Design review of a nanobody against a Myxococcus TonB C-terminal domain-containing protein

The target was a TonB C-terminal domain-containing protein from Myxococcus.

Target sequence: MPRTAALLLLLSTLACHHSPDHSRPPRGQDRLTRLLEGPLDADSIRAVIQENREEIRQCYWWVWGTRPLRYGKTTIRFVIAADGYVSEAKVEKTTLYESEMEDCIVGQVRTWRFPKPSTKLGKVVVSYPFIFKQPS

Starting nanobody, numbered sequentially along the chain: QVQLVQSGGGLVQAGGSLRLSCAASVRNILLFPMGWYRQAPGKQRELVADIRLFGGTNYADSGKGRFTISRDNAKNTVYLQMNRLKPEDTAVYYCHAIAGSRPGDDAWGQGTQVTVSS

Backbone model:
Amino acid sequence: MPRTAALLLLLSTLACHHSPDHSRPPRGQDRLTRLLEGPLDADSIRAVIQENREEIRQCYWWVWGTRPLRYGKTTIRFVIAADGYVSEAKVEKTTLYESEMEDCIVGQVRTWRFPKPSTKLGKVVVSYPFIFKQPS
Amino acid sequence: QVQLVQSGGGLVQAGGSLRLSCAASVRNILLFPMGWYRQAPGKQRELVADIRLFGGTNYADSGKGRFTISRDNAKNTVYLQMNRLKPEDTAVYYCHAIAGSRPGDDAWGQGTQVTVSS
Repeated sequence: MPRTAALLLLLSTLACHHSPDHSRPPRGQDRLTRLLEGPLDADSIRAVIQENREEIRQCYWWVWGTRPLRYGKTTIRFVIAADGYVSEAKVEKTTLYESEMEDCIVGQVRTWRFPKPSTKLGKVVVSYPFIFKQPS
Repeated sequence: QVQLVQSGGGLVQAGGSLRLSCAASVRNILLFPMGWYRQAPGKQRELVADIRLFGGTNYADSGKGRFTISRDNAKNTVYLQMNRLKPEDTAVYYCHAIAGSRPGDDAWGQGTQVTVSS
């Protein structure tokens, strides 16, 4: 059935991207689960932050979605404890100076999990800039 | 300072339902990850459920499938709907909000007793 087959090929293409196919990329939650099983290093730290970026974007849009947009940088300093949880998070530097957004970001970071630091390190301090800029 | 005021709770027969409420004294409850903990006599306080800004929820195994956490942003209130209650759910339930830089800065509700009789 050529015309039905052509329409099915379009749906099969979409289904291959959305169906329960083992070749389909894992969802963000599944990727985070596997990431947590590996070692803590700079790459895994960035990957965990990347998997959680939507929570940071929601803090931004929740505050700025009804106001004129502002761009800038908020640097968060946080501590990854021996169990992989964040034991402290705070604003280190900011150019936005918006306390509601910054408190939201700190609160989200405090919910994050990372791969456990090696027993030699104990805990790891991270300073990470969240940059909010106009798309180019 | 975030202030959390709880309501709900009480005595219920096994198989029954209760809804706990936690009103927050903030302008924007969405900015604070919140949850429910419980503590039975002689036991450590344990997480029951939490909810984050993006709406992601997490449930302890003991209540998974029976408990639902939800949020009403207009009322600055978080709820815990507890169904098919069991005697082992008997505990003091505490509302919790992440605030500030470390756990010592967090806000806790006053606690409410839930008692499930057989």

All structures and effects on binding described here were inferred by computation, and none was measured.

The first variant, R27W/L53F, ranked far worse than the starting nanobody, which remained the parent sequence. In the parent, R27 in CDR1 formed a salt bridge with target E100, and L53 in CDR2 rested against target Q58, C59 and Q108. With aromatic rings at both positions, the nanobody could not be placed reliably on the target. Either the lost charge or the added bulk could have been responsible.

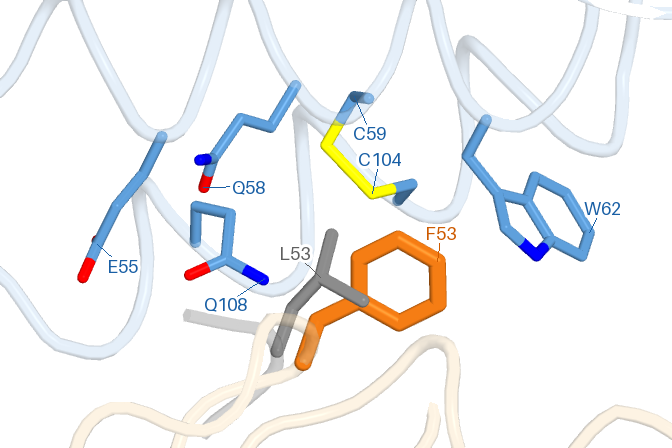
Binder replacement L53F is shown near target Q58, C59 and Q108, with the old side chain in gray, the new one in orange and target residues in blue. Here and below, any dashes link polar atoms that lie close in one sampled model; a bond that most other predictions lack is treated as absent in the text.

I98R, in CDR3, was predicted to diminish binding greatly. The isoleucine had lain against target R110, and the variant had no dependable binding pose. A positive side chain beside a target arginine may have been repelled, although the loss of isoleucine's compact shape could have mattered as much.

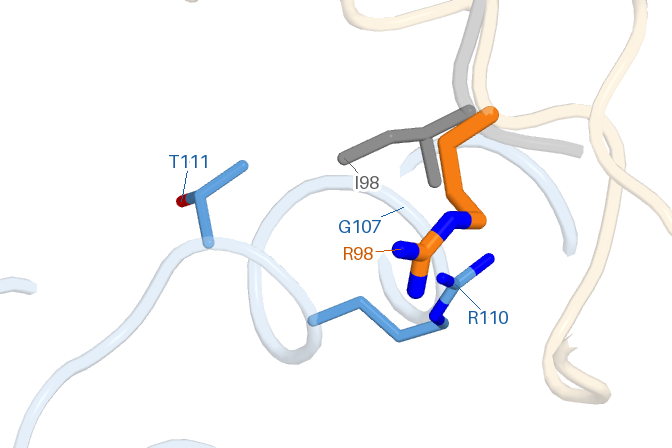
I98R is overlaid on the parent's pose beside target G107, R110 and T111.

With I98S/S101W, both in CDR3, computed binding went down sharply. The parent's I98 had touched target R110, while its S101 hydrogen-bonded to the backbone of target A89 through both main chain and side chain. The variant's placement was uncertain. Serine offers less nonpolar surface than isoleucine, and tryptophan lacks serine's small hydroxyl group, so both replacements were plausible causes.

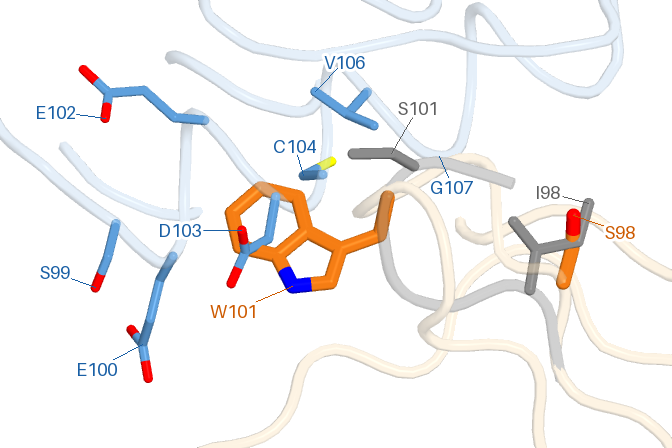
S101W and I98S are overlaid on the parent's pose near target E100, D103, V106 and G107.

The CDR1 replacement L30Q came out far behind in the prediction. Leucine had leaned on the ring of target W62, and no trustworthy complex emerged with glutamine in its place. A polar amide was presumably a poorer partner for that aromatic surface in this parent sequence.

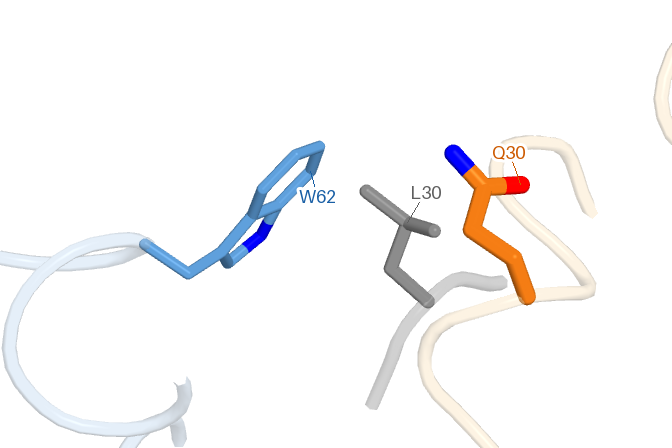
L30Q is shown beside target W62.

L53W/A99Y, spanning CDR2 and CDR3, made the modelled interface deteriorate severely. Binder L53 had fitted against target Q58, C59 and Q108, and the backbone of binder A99 had hydrogen-bonded to target R110. New contacts could not be assigned with confidence. Together with the earlier phenylalanine variant, this suggested little room for a ring at binder position 53, though neither ring was tried alone.

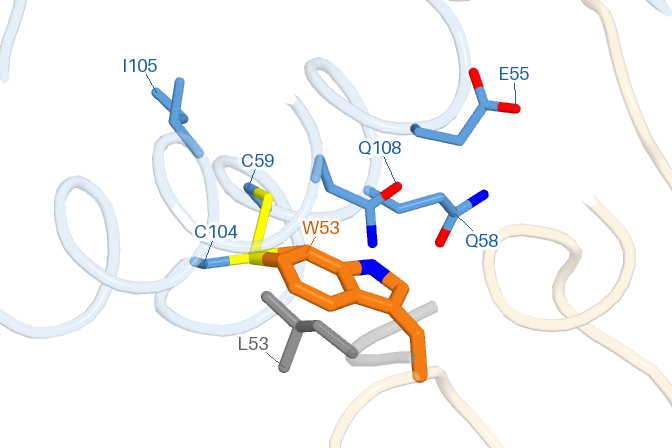
L53W is shown among target E55, Q58, C59, C104 and Q108.

I98M ranked far worse than the parent sequence. Where the CDR3 isoleucine had met target R110, methionine left the nanobody without a settled pose. Since methionine is uncharged and hydrophobic, repulsion could not explain every loss at this position. A need for a short, beta-branched side chain fitted the results better.

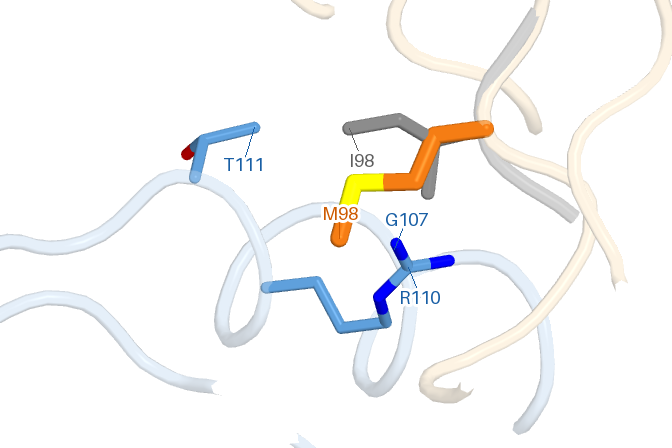
I98M is overlaid on the parent's pose next to target G107, R110 and T111.

L30Q/L53Q was predicted to boost binding and became the parent sequence. In CDR1, Q30 gave up leucine's contact with target W62 and had no consistent partner. In CDR2, Q53 stayed against target Q108 and added hydrogen bonds to that residue and to the backbone of target C104. Binder F54 gained contacts with target C59, W62 and C104. Meanwhile, binder R27 lost its salt bridge to target E100, and binder L31 lost touch with target E100 and C104.

Because L30Q alone had fared so poorly, the recovery could be credited to L53Q, at least with Q30 present. The amide apparently satisfied polar groups that leucine could not, and the nanobody's F54 may have taken over the job of covering target W62.

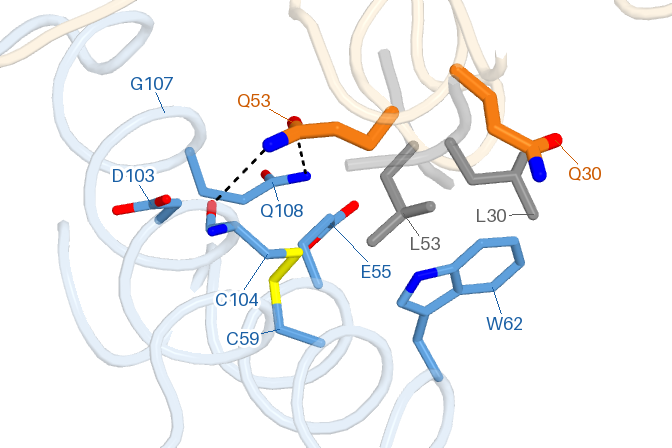
L53Q and L30Q are shown with target C59, W62, C104 and Q108.

On this new parent, F54R in CDR2 sent computed binding steeply down. The phenylalanine had covered target Q58, C59, W62 and C104, whereas the arginine variant could not be positioned with any certainty. That largely nonpolar patch probably suited an aromatic ring much better than a flexible, charged side chain.

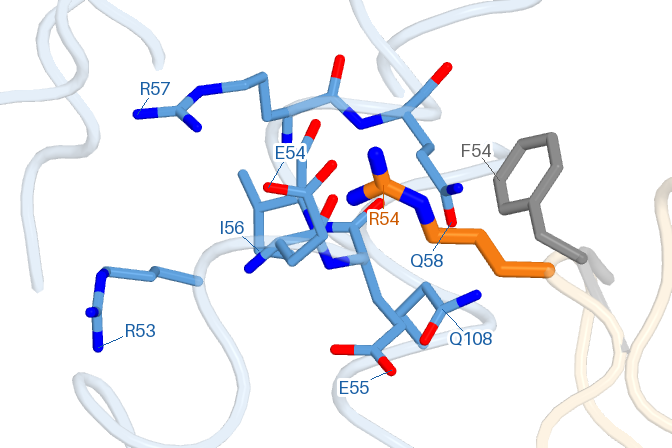
F54R is overlaid on the parent's pose near target E54, E55, R57 and Q58.

L31I, in CDR1, came out behind in the prediction. Both leucine and isoleucine touched target W62, so the contacts did not explain the difference. Branching closer to the backbone may have altered the fit of the loop.

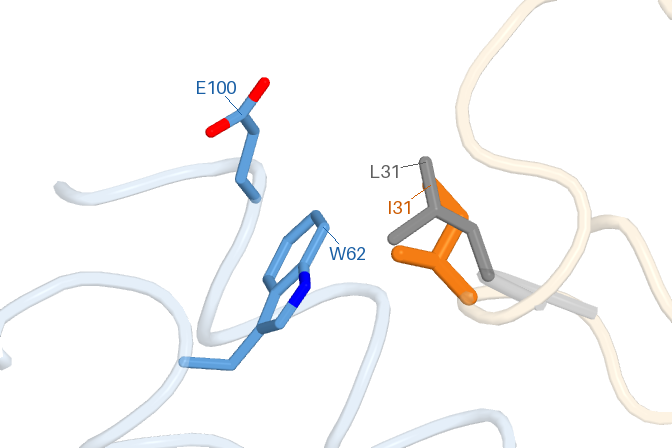
L31I is shown beside target W62 and E100.

The modelled interface deteriorated markedly with N28I/R52K/I98L, which changed each CDR. In the parent, N28 had no regular partner and I98 lay against target R110. Binder R52 hydrogen-bonded to target N52, formed a salt bridge with target E55 and touched target T111. The variant yielded no reliable pose, and the cause could not be isolated, although leucine again removed the beta branch at binder position 98.

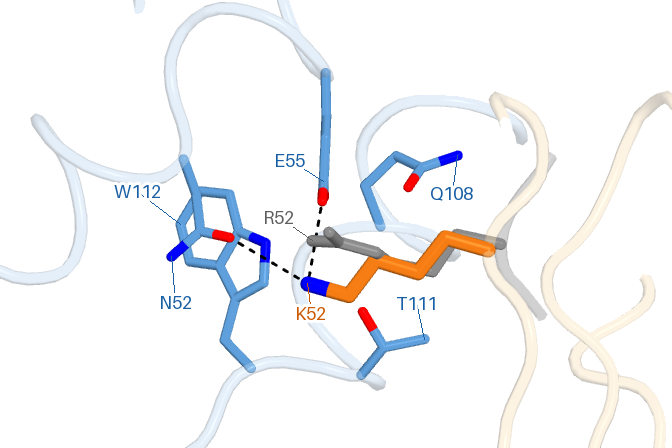
Binder R52K is shown with target N52, E55, Q108 and T111.

I29F, in CDR1, ranked better and was carried forward. Neither the old nor the new side chain made a lasting contact with the target. Elsewhere, binder L31 regained contact with target E100, and binder R52 came to rest against target Q108. The benefit therefore seemed indirect, perhaps arising from the larger ring supporting the loops from within.

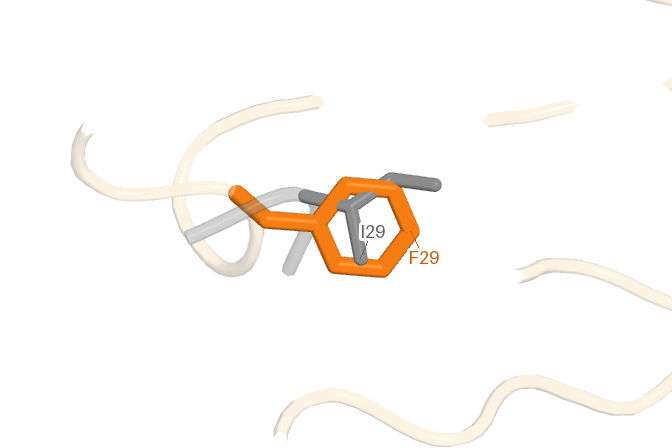
I29F is shown with no target residue near enough to be drawn.

Computed binding went up with R52K/G56K/R102K, which became the parent sequence. In CDR2, K52 hydrogen-bonded to target N52 and stayed against target T111, giving up arginine's salt bridge to target E55 and its contact with target Q108. Binder G56 had only grazed target E55, and K56 made similarly faint contact with target E51, N52 and E55. In CDR3, K102 kept the backbone hydrogen bond to target R110 but lost the contact with target E88.

Binder I98 also gained contact with target T111, and the backbone of binder A99 again bonded to target R110. The lysine at binder position 56 may have supplied useful charge near the target's glutamates, but no single replacement could be given the credit.

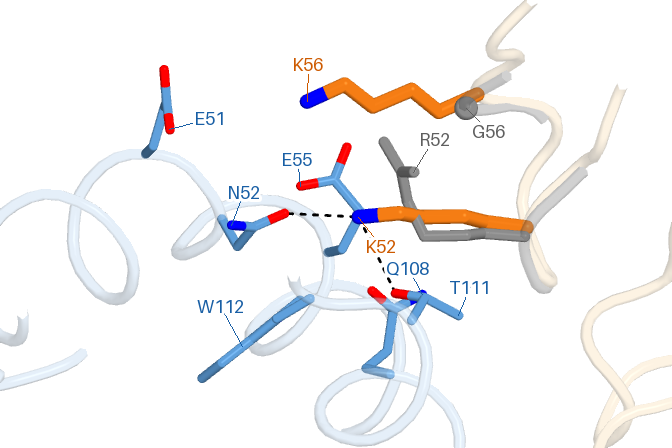
Binder R52K and G56K are shown near target E51, N52, E55 and T111.

Q30R/K52R/Q53L came out far behind in the prediction. Binder Q30, which in this parent lay against target W62, became an arginine hydrogen-bonded to target Q58. Binder R52 recovered the salt bridge to target E55 and added hydrogen bonds to target T111. Binder L53 touched target E55 and Q58 but could not make glutamine's bonds to target C104 and Q108.

Around them, binder F54 left target C59 and picked up target E54 and E55, much as in the starting design. Binder N28 lost a hydrogen bond to target E100 and binder P33 lost contact with target G107, although the backbone of binder L31 gained a bond to target Q108. The new polar contacts evidently did not compensate. Removal of binder Q53 was a likely cause, given its earlier effect, but was not tested separately.

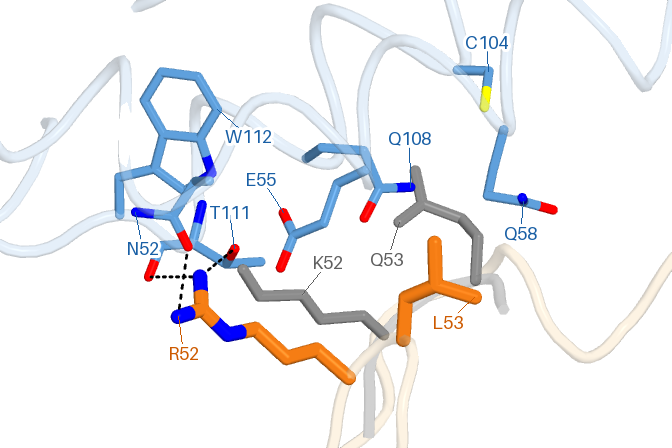
Binder K52R and Q53L are shown with target N52, E55, Q58, C104 and Q108.

K52R/I98V ranked about level with the parent sequence and was not adopted. Like lysine, binder R52 contacted target N52 and T111, and it added a hydrogen bond to target Q108, while binder K56 settled against target E55. Binder V98 kept the contact with target R110 but not with target T111. Valine shares isoleucine's beta branch, which may explain why it was tolerated, though opposing effects of the two replacements could also have cancelled.

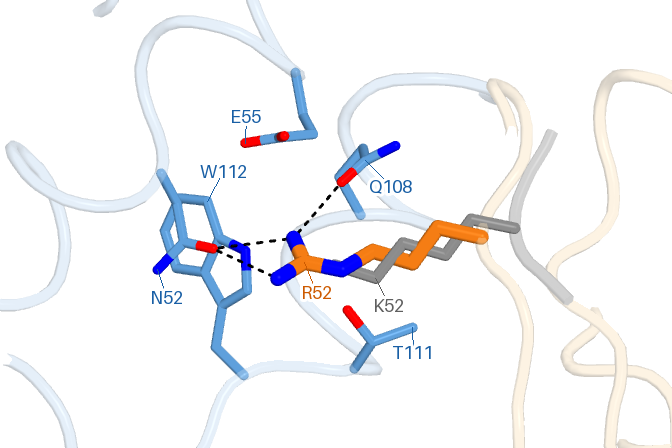
Binder K52R is shown beside target N52, E55, Q108 and T111.

The CDR3 pair I98V/A99D was predicted to diminish binding. Valine again reached target R110 but not T111, and binder D99 preserved alanine's backbone bond to target R110 without gaining a salt bridge. Binder N28 lost its bond to target E100, binder K52 its contact with target T111, and binder S101 its side-chain bond to the backbone of target A89. Aspartate may have disturbed the loop, or valine may have carried a cost that K52R had masked.

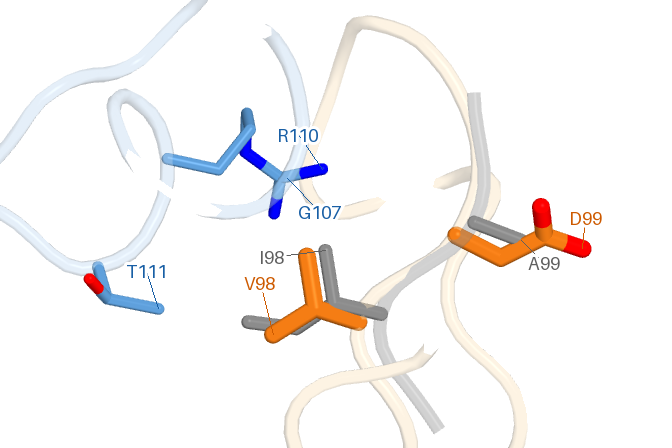
I98V and A99D are shown with target G107, R110 and T111.

With L31Y in CDR1, the modelled interface deteriorated. Leucine had touched target W62 and C104. Tyrosine stayed on target W62 but exchanged C104 for packing and a hydrogen bond with target E100. At the same time, binder N28 lost its own bond to that glutamate, and binder A99 lost its backbone bond to target R110. The longer side chain seemed to gain its hydrogen bond at the expense of existing contacts.

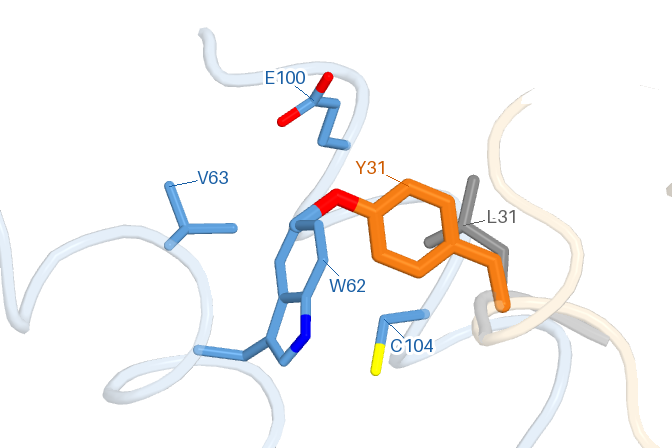
L31Y is shown among target W62, V63, E100 and C104.

The best design overall carried I29F/L30Q/R52K/L53Q/G56K/R102K. It ranked far better than the starting nanobody, and its interface was predicted with confidence.

Final sequence: QVQLVQSGGGLVQAGGSLRLSCAASVRNFQLFPMGWYRQAPGKQRELVADIKQFGKTNYADSGKGRFTISRDNAKNTVYLQMNRLKPEDTAVYYCHAIAGSKPGDDAWGQGTQVTVSS

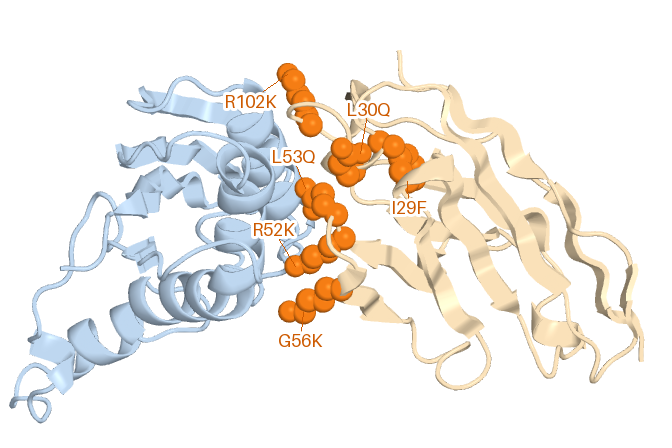
The whole final complex is shown with the target in pale blue, the binder in pale orange and the side chains that differ from the start as orange spheres.

The predictions favored a binder with glutamine at position 53, hydrogen-bonding to target Q108 and the backbone of target C104, and with F54 and L31 covering the nonpolar patch around target W62 and C104. In CDR3 they favored a beta-branched hydrophobic residue at position 98 against target R110. That arginine was also held by the backbones of binder A99, G100 and K102 and by a salt bridge from binder D106, while binder S101 paired with the backbone of target A89. Around this core, the preferred binder had phenylalanine at 29, N28 bonded to target E100, P33 against target G107 and T111, and lysine or possibly arginine at 52 reaching target N52.

The predictions argued against arginine at binder position 54, arginine or methionine at 98, isoleucine or tyrosine at 31, and glutamine at 30 while leucine occupied 53. Aromatic residues at 53, 99 or 101 and aspartate at 99 also appeared only in losing variants, but always alongside other replacements. Extra hydrogen bonds or salt bridges did not raise computed binding when they came at the cost of the core contacts.